# Antibody Fv variants against 7,8-dihydroneopterin aldolase from Cyanophyceae

Target sequence: MTSTTPDLDAIEISGIRCYGYTGYFPEEQVLGQWFEVDLTIWMDLSVTGSDDQLENTLNYADVVERVTNLLETSRFKTIEKLNAVVIEAVLAFDPVQKVHSRLVKVSPPIPRFEGSIAIAMTRTKGGPA

Starting Fv, numbered sequentially along each chain: VH: EVKLEESGGGLVQPGGSMKLSCAASGFTFSDDLMNWVRQSPEKGLEWVAEILNKALNYAIYYAESVKERFTILRDDSKSSVYLQMNSLRAEDTGIYYCSRVKYVGGYVILFGMPVWGAGTTVTVSS VL: DIQMTQSPTSLSASVGETVTITCRTSENRLYKLTWYQQKQGKSPQVLVYNAIKLKDGVPSRFSGSGSGTQYSLKINSLQPEDFGTYYCQHYNSKTITFGGGTKLEIK

The two are predicted to dock like this:
């Protein structure tokens, strides 16, 4: 009773909050709004835990910087597209094998709506192109 | 040019009534959300009422302090919003502004209230 | 109901000084905060929207900051035309709320 996919350890990065310009309406792309990204990043952590070497783990400061830049500079029409681009950028880091990203419009400019809108997506490295 | 022009203010006795008008020009009035905001030295700016557009079923919201005494109305054919004020009190004294919030699709795109009129003064005094 | 606490209530400053005005909200999830300037005898004008964004045409000496429940408007190198009253404003599902205002006076 063994899985064909071994369990992986995860790094969780929460609260990547940026002002961005992705939105369907032209006014959204001009005015902007607040976004937040929460990441779960699966990779093998067993080597770093054993020998305490930075080169064997993910530099999560670099991940935060890359995601921050994408959120701030992108002008997609949909947050689904933005989140897909975020996931692809995180998967491009060598040790990363799987990413879950939750992208949030923190305070969407919807009349009388006090909530948020979120898109959650998961991708594995080496899946279909 | 986008403009809002308030009128109808003046002196009124406590318990009296008054109707304010706001005429709009230079934009598609029927798409926007319209507000009344008042100002006094004691309280500064105080939101009074909002009336939404047709797409939002002309929903109406009032500040608690004016609820059941004031009525906001709009007439899209005249590009106008009104404030009927009844049972007036001394605390209702102030400058009354109308203002707009732009509506786009299923959104309000908030700059706050980017367009205000010059205001009309209401004085409630014995 | 949203409570908005704006401080200070009044402030005296000289041309060239830097000042900061703060606005505290009772709700910690919303970034729909707007800063207004009102010059004497005029209606309010938007300075900053979404807490940090300058409206087009507003001088770069103005800046907004903050998140959650605390927000600030900073004015660097005050000019004579900056004196007046400043308000923060928040919008929720039922009400629109202004802060109590900050009167900025020339010393």
């Amino acid at each position: 009773m063994t899985s064909t996919t071994p369990d992986l350890d995860a790094i969780e990065i929460s609260g990547i909050r940026c002002y961005g310009y992705t939105g369907y309406f032209p006014e959204e792309q001009v005015l902007g709004q607040w976004f937040e990204v929460d990441l779960t990043i699966w990779m093998d952590l067993s080597v770093t835990g054993s020998d305490d070497q930075l080169e064997n783990t993910l530099n999560y400061a670099d991940v935060v910087e890359r995601v921050t830049n994408l959120l701030e500079t992108s002008r997609f029409k949909t947050i689904e597209k933005l989140n897909a681009v975020v996931i692809e950028a995180v998967l491009a880091f060598d040790p990363v094998q799987k990413v879950h990203s939750r992208l949030v419009k923190v305070s969407p400019p919807i009349p009388r709506f006090e909530g948020s809108i979120a898109i959650a997506m998961t991708r594995t490295k080496g899946g279909p192109a | 040019e986008v403009k809002l022009e308030e009128s109808g203010g003046g002196l009124v006795q406590p318990g009296g009534s008054m109707k304010l008008s706001c005429a709009a020009s230079g934009f598609t009035f029927s798409d926007d959300l319209m507000n009344w905001v008042r100002q006094s030295p004691e309280k500064g700016l105080e939101w009074v009422a909002e009336i939404l557009n047709k797409a939002l079923n002309y929903a109406i919201y009032y500040a608690e302090s004016v609820k059941e005494r004031f009525t906001i109305l709009r007439d899209d054919s005249k590009s106008s919003v009104y404030l009927q004020m009844n049972s007036l009190r001394a605390e209702d004294t102030g400058i009354y502004y109308c203002s707009r919030v732009k509506y786009v699709g299923g959104y309000v795109i908030l700059f706050g209230m980017p367009v205000w009129g010059a205001g009309t003064t209401v004085t409630v005094s014995s | 109901d949203i409570q908005m606490t704006q401080s200070p209530t009044s402030l005296s400053a000289s041309v060239g000084e830097t000042v900061t005005i703060t606005c505290r909200t009772s709700e910690n999830r919303l970034y729909k905060l707007t800063w207004y300037q009102q010059k004497q005898g005029k209606s309010p004008q938007v300075l900053v929207y979404n807490a940090i964004k300058l409206k087009d045409g507003v001088p770069s000496r103005f800046s907004g900051s903050g998140s959650g429940t605390q927000y600030s408007l900073k004015i660097n190198s005050l000019q004579p035309e900056d004196f007046g009253t400043y308000y923060c404003q928040h919008y929720n599902s039922k009400t629109i709320t202004f802060g109590g205002g900050t009167k900025l006076e020339i010393k």

All structures and binding outcomes here were computed, and none was tested by experiment.

## The target's strands and proline-rich loop

Variant 1 introduced light Y31R and I52A. Light Tyr31 had hydrogen-bonded to target Arg17 and lain against Trp34 and Val106, while light Ile52 had contacted target Tyr19 and Trp34. With these edits, predicted affinity fell sharply, and the starting design remained the incumbent, the best so far. The complex could not be modelled reliably. Positive charge near target Arg17 and lost hydrophobic contact were both plausible causes.

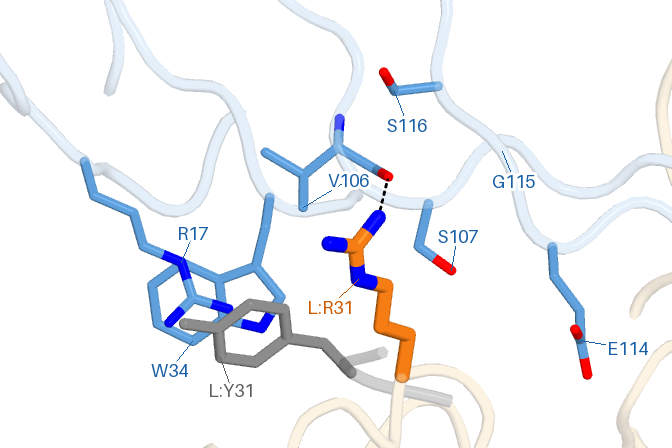
Light Y31R near target Arg17, Trp34 and Val106, with the old side chain gray, the new one orange and target residues blue. Only one of the repeated predictions is pictured each time, with dashes for its possible hydrogen bonds; some don't hold up in repeat predictions, and the text doesn't count them.

Variant 2 combined heavy Y58N and V108P. Heavy Tyr58, in CDR-H2, had made no persistent contact; heavy Val108, in CDR-H3, had touched target Pro111 and formed a backbone hydrogen bond with Pro109. For this pair, the model expected binding to fall. No dependable pose emerged, although proline, which is rigid and lacks an amide hydrogen, may have disturbed the loop.

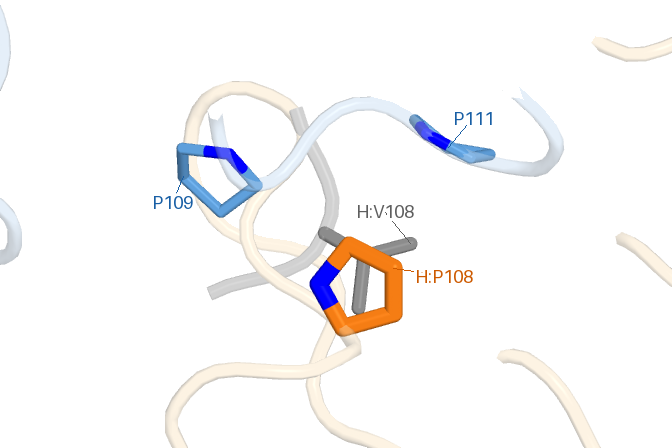
Heavy V108P, laid onto the earlier design's pose, beside target Pro109 and Pro111.

Variant 3 carried light K32R and N92G, replacing a CDR-L1 lysine that rested on target Ser107 and a CDR-L3 asparagine that met target Glu114. Predicted affinity roughly matched that of the incumbent, which was retained. Light Arg32 hydrogen-bonded to the backbone of target Pro108 and Phe113, but light Gly92 only grazed the target, and light Tyr91 lost its packing against target Arg112. Gains and losses may have cancelled.

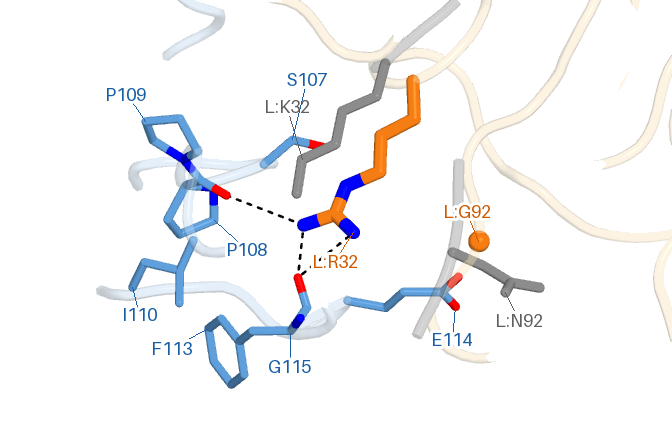
Light K32R and N92G beside the target loop, including Ser107, Pro108, Phe113 and Glu114.

Variant 4 paired heavy L56I with light I52T. Heavy Leu56, in CDR-H2, had touched target Pro111, and light Ile52, in CDR-L2, the rings of target Tyr19 and Trp34. With these edits, computed affinity fell, and the binder's placement was uncertain. Threonine, like alanine earlier, probably offered those rings too little nonpolar surface, though neither was tested alone.

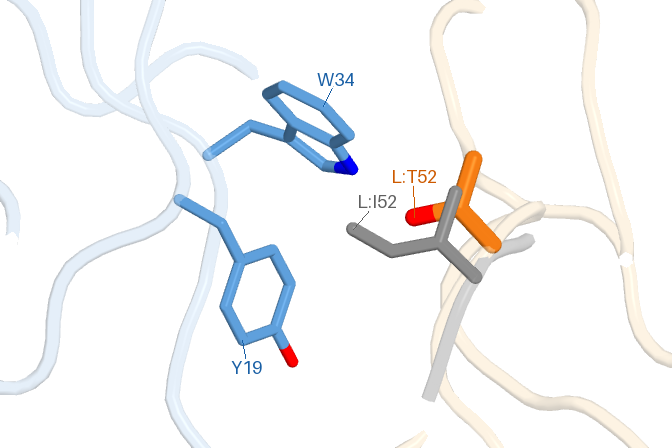
Light I52T beside target Tyr19 and Trp34.

## CDR-H3 and CDR-L1 along the target loop

Variant 5 made heavy V108S, at the contact with target Pro109 and Pro111, and light L30D, where leucine had only brushed target Glu114. The model expected binding to hold, and the incumbent stayed. Heavy Ser108 preserved valine's contacts, light Asp30 formed a backbone hydrogen bond with target Ser107, and light Tyr91 again stopped packing against target Arg112. Heavy position 108 apparently tolerated a small polar residue.

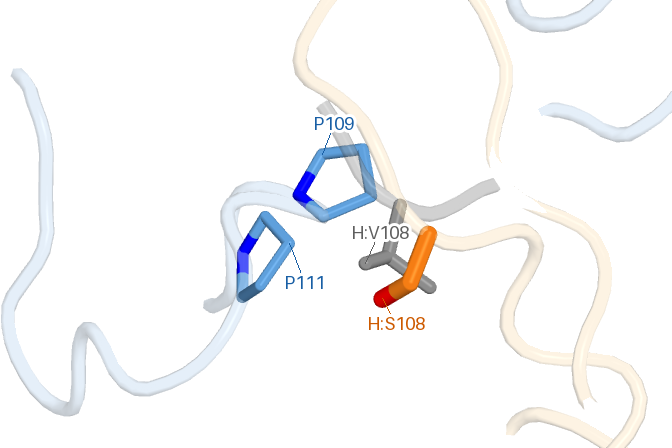
Heavy V108S beside target Pro109 and Pro111.

Variant 6 combined heavy V108L and light K32R, whose original residues had met target Pro109 and Pro111, and target Ser107, respectively. Predicted affinity increased, making this the new incumbent. Heavy Leu108 lay against target Pro109, without valine's backbone bond in this model. Light Arg32 contacted target Ser107 and Glu114 and hydrogen-bonded to the Phe113 backbone. Nearby, light Arg29 gained a salt bridge to target Glu114, and light Leu30 engaged target Val106 and Ser107. A closer fit of CDR-L1 probably helped, but K32R had brought no net gain in variant 3, so neither edit could take sole credit.

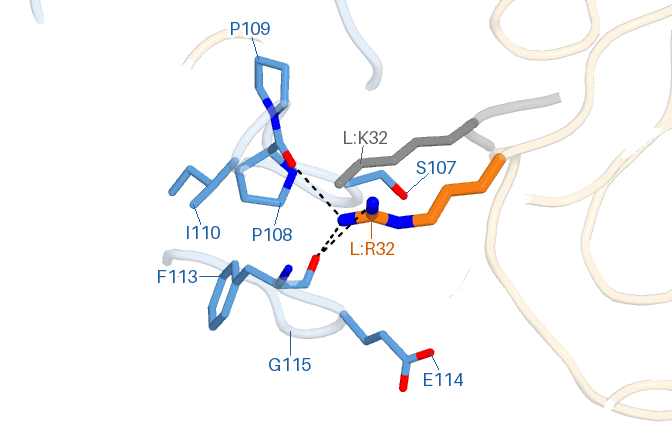
Light K32R beside target Ser107, Phe113 and Glu114.

Variant 7 added heavy L56I and light L30P. Heavy Leu56 had touched target Pro111; light Leu30 had touched target Val106 and bonded through its backbone to Ser107. With these edits, modelled affinity fell. Both replacements kept the same contacts, leaving the decline unexplained, although heavy L56I had now appeared in two unfavorable pairs.

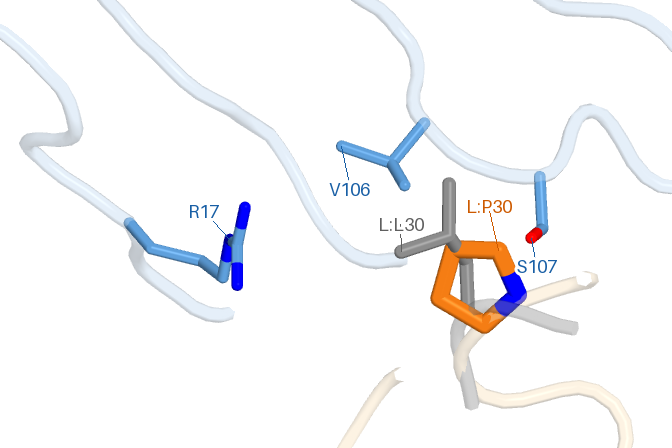
Light L30P near target Arg17, Val106 and Ser107.

Variant 8 joined heavy I109S to the reversion light R32K. Heavy Ile109 had no stable contact in the incumbent, whereas light Arg32 met target Ser107, Phe113 and Glu114. The model expected binding to fall. Heavy Ser109 skimmed target Leu31, and light Lys32 kept the contacts with target Ser107 and Phe113 but not Glu114. Arginine's broader guanidinium group may have spanned this loop better, though the serine could also have contributed.

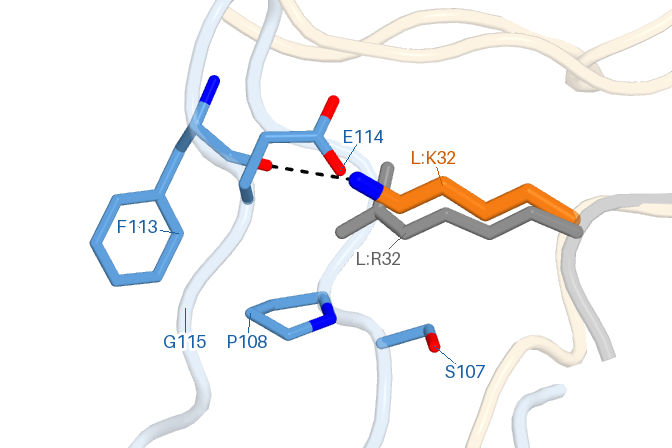
Light R32K beside target Ser107, Phe113 and Glu114.

## Around target Tyr19 and Leu31

Variant 9 carried heavy F111P and light N50I. Heavy Phe111 had lain against target Leu31, while light Asn50, in CDR-L2, had hydrogen-bonded to target Tyr19 and, through its backbone, to Trp34. Predicted affinity decreased relative to the incumbent. Heavy Pro111 still touched target Leu31, and light Ile50 contacted target Tyr19 and Leu31 but made neither hydrogen bond. Heavy Tyr103 also left target Pro111. New packing elsewhere seemingly failed to offset these losses.

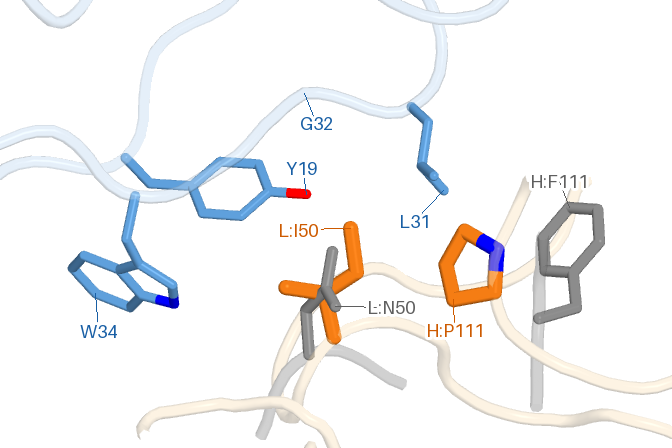
Light N50I and heavy F111P among target Tyr19, Leu31, Gly32 and Trp34.

Variant 10 introduced heavy I109N, at a position lacking stable contacts, and light K53R, where lysine had lain along target Tyr19 and hydrogen-bonded to Tyr21. With these edits, predicted affinity fell. Heavy Asn109 remained unengaged, and light Arg53 kept only the target Tyr19 contact. The binder shifted, separating heavy Glu50 and Tyr61 from target Arg112. Losing the Glu50 salt bridge probably outweighed new CDR-H3 contacts around target Leu31.

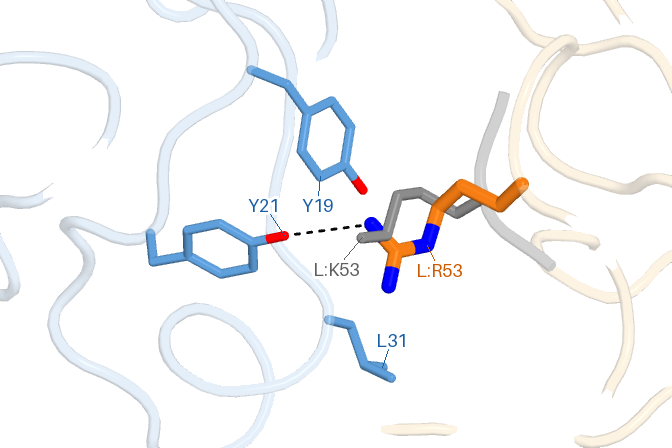
Light K53R near target Tyr19, Tyr21 and Leu31.

Variant 11 combined heavy L110P and light L30N. Heavy Leu110, in CDR-H3, had made no lasting contact, and light Leu30 had engaged target Val106 and Ser107. The model expected binding to rise, and both edits were carried forward. Heavy Pro110 settled against target Leu31 and heavy Tyr107 reached target Glu27, although light Asn50 lost its packing with target Tyr19. Light Asn30 reproduced leucine's contacts. Proline may have shaped CDR-H3 to suit the target helix, but its effect was not isolated.

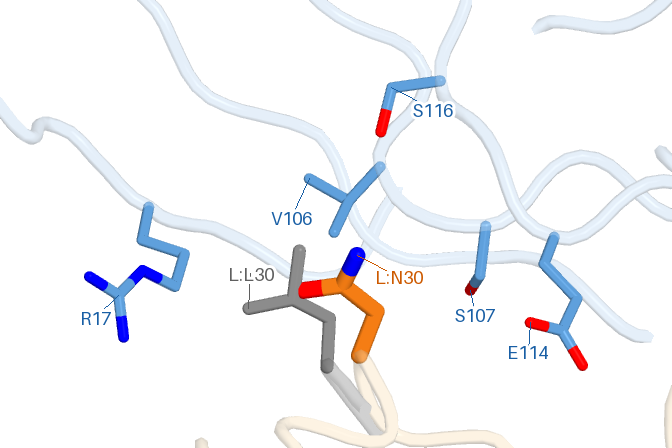
Light L30N near target Arg17, Val106 and Ser107.

## Around target Glu114

Variant 12 carried light R29I and N92G. Light Arg29 had formed a salt bridge with target Glu114, and light Asn92 had only grazed target Arg112 and Glu114. Predicted affinity increased, and this variant became the incumbent. Light Ile29 made no persistent contact, and light Gly92 stayed marginal. However, light His90 gained a hydrogen bond to target Glu114, while heavy Leu33 and Leu108 gained packing against target Pro111 and Pro109, respectively. The benefit was probably indirect, with the loops settling differently.

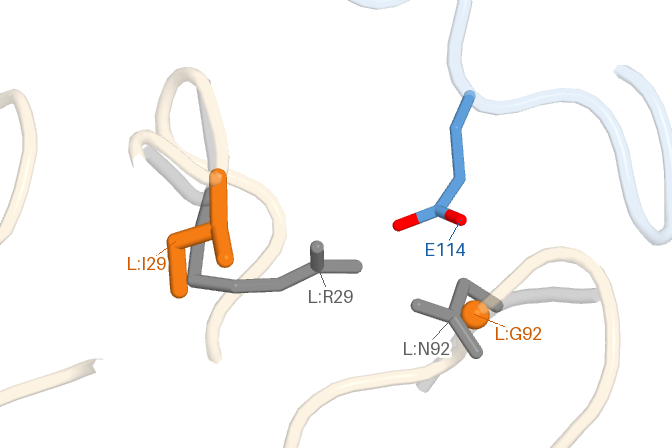
Light N92G and R29I near target Glu114.

Variant 13 paired heavy G105I with light H90F. Heavy Gly105, in CDR-H3, had brushed target Phe25, and light His90, in CDR-L3, had hydrogen-bonded to target Glu114. With these edits, computed affinity fell. Heavy Ile105 still scarcely reached the target, and light Phe90 touched target Glu114 but could not hydrogen-bond to it. Heavy Leu33, heavy Leu108 and light Tyr91 each lost packing along the target loop. A nonpolar ring was probably a poor partner for the carboxylate.

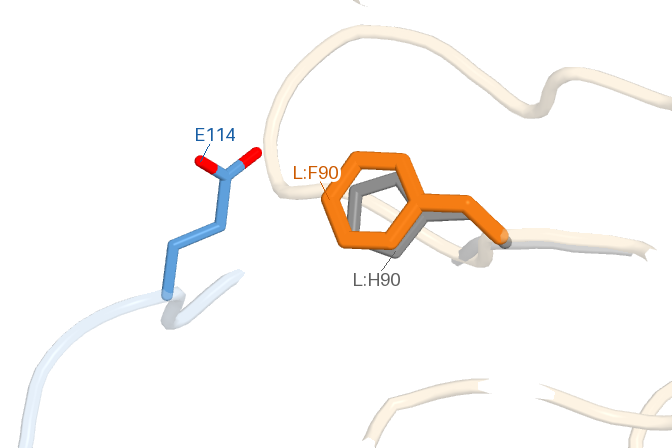
Light H90F beside target Glu114.

Variant 14 made light R32G and K53D. Light Arg32 had contacted target Ser107 and hydrogen-bonded to the backbone of Glu114 and Gly115; light Lys53 had engaged target Tyr19 and Tyr21. The model expected binding to fall steeply. Light Gly32 had no stable contact, and light Asp53 hydrogen-bonded to target Tyr19 but lost Tyr21. Removing arginine's hold on the loop was a likely cause, possibly compounded by the charge reversal.

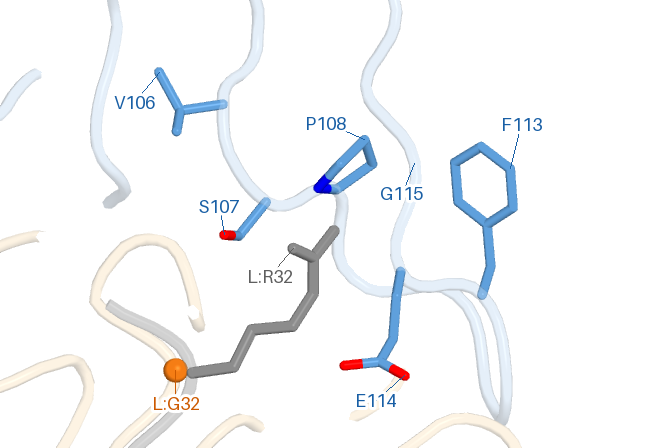
Light R32G beside the target loop, including Ser107, Glu114 and Gly115.

## The assembled interface

The best design overall was variant 12, carrying heavy V108L and L110P and light R29I, L30N, K32R and N92G. It was predicted to bind far better than the starting Fv, with moderate confidence in its interface.

Final sequence: VH: EVKLEESGGGLVQPGGSMKLSCAASGFTFSDDLMNWVRQSPEKGLEWVAEILNKALNYAIYYAESVKERFTILRDDSKSSVYLQMNSLRAEDTGIYYCSRVKYVGGYLIPFGMPVWGAGTTVTVSS VL: DIQMTQSPTSLSASVGETVTITCRTSENINYRLTWYQQKQGKSPQVLVYNAIKLKDGVPSRFSGSGSGTQYSLKINSLQPEDFGTYYCQHYGSKTITFGGGTKLEIK

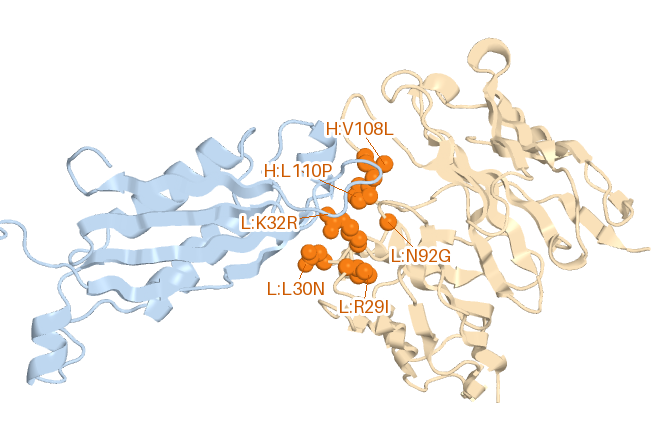
The final complex, with the target pale blue, the binder pale orange and side chains that differ from the start as orange spheres.

Along the target loop from Val106 to Gly115, the predictions favored nonpolar packing on the prolines and polar partners elsewhere. Heavy Leu33, Leu56, Tyr103, Tyr107 and Leu108 covered target Pro109 and Pro111. Heavy Glu50 paired with target Arg112, which heavy Tyr61 and light Tyr91 flanked. Light Arg32 bonded to the target backbone, and light His90 and Ser93 hydrogen-bonded to target Glu114, where a salt bridge proved dispensable. Light position 30 bonded to target Ser107 through its backbone, with several different side chains.

On the target's strands and adjoining Tyr21, the predictions favored keeping aromatic light Tyr31, hydrophobic light Ile52 and hydrogen-bonding light Asn50 and Lys53. At target Leu31, they favored nonpolar heavy Ile109, Pro110 and Phe111.

Because edits came in pairs, the cautions remained tentative. The predictions argued against arginine at light 31, smaller side chains at light 32 or 52, nonpolar replacements at light 50 or 90, and exchanging light Lys53. In the heavy chain, they disfavored isoleucine at 56, polar residues at 109 and proline at 108 or 111, even though proline at 110 belonged to the best design.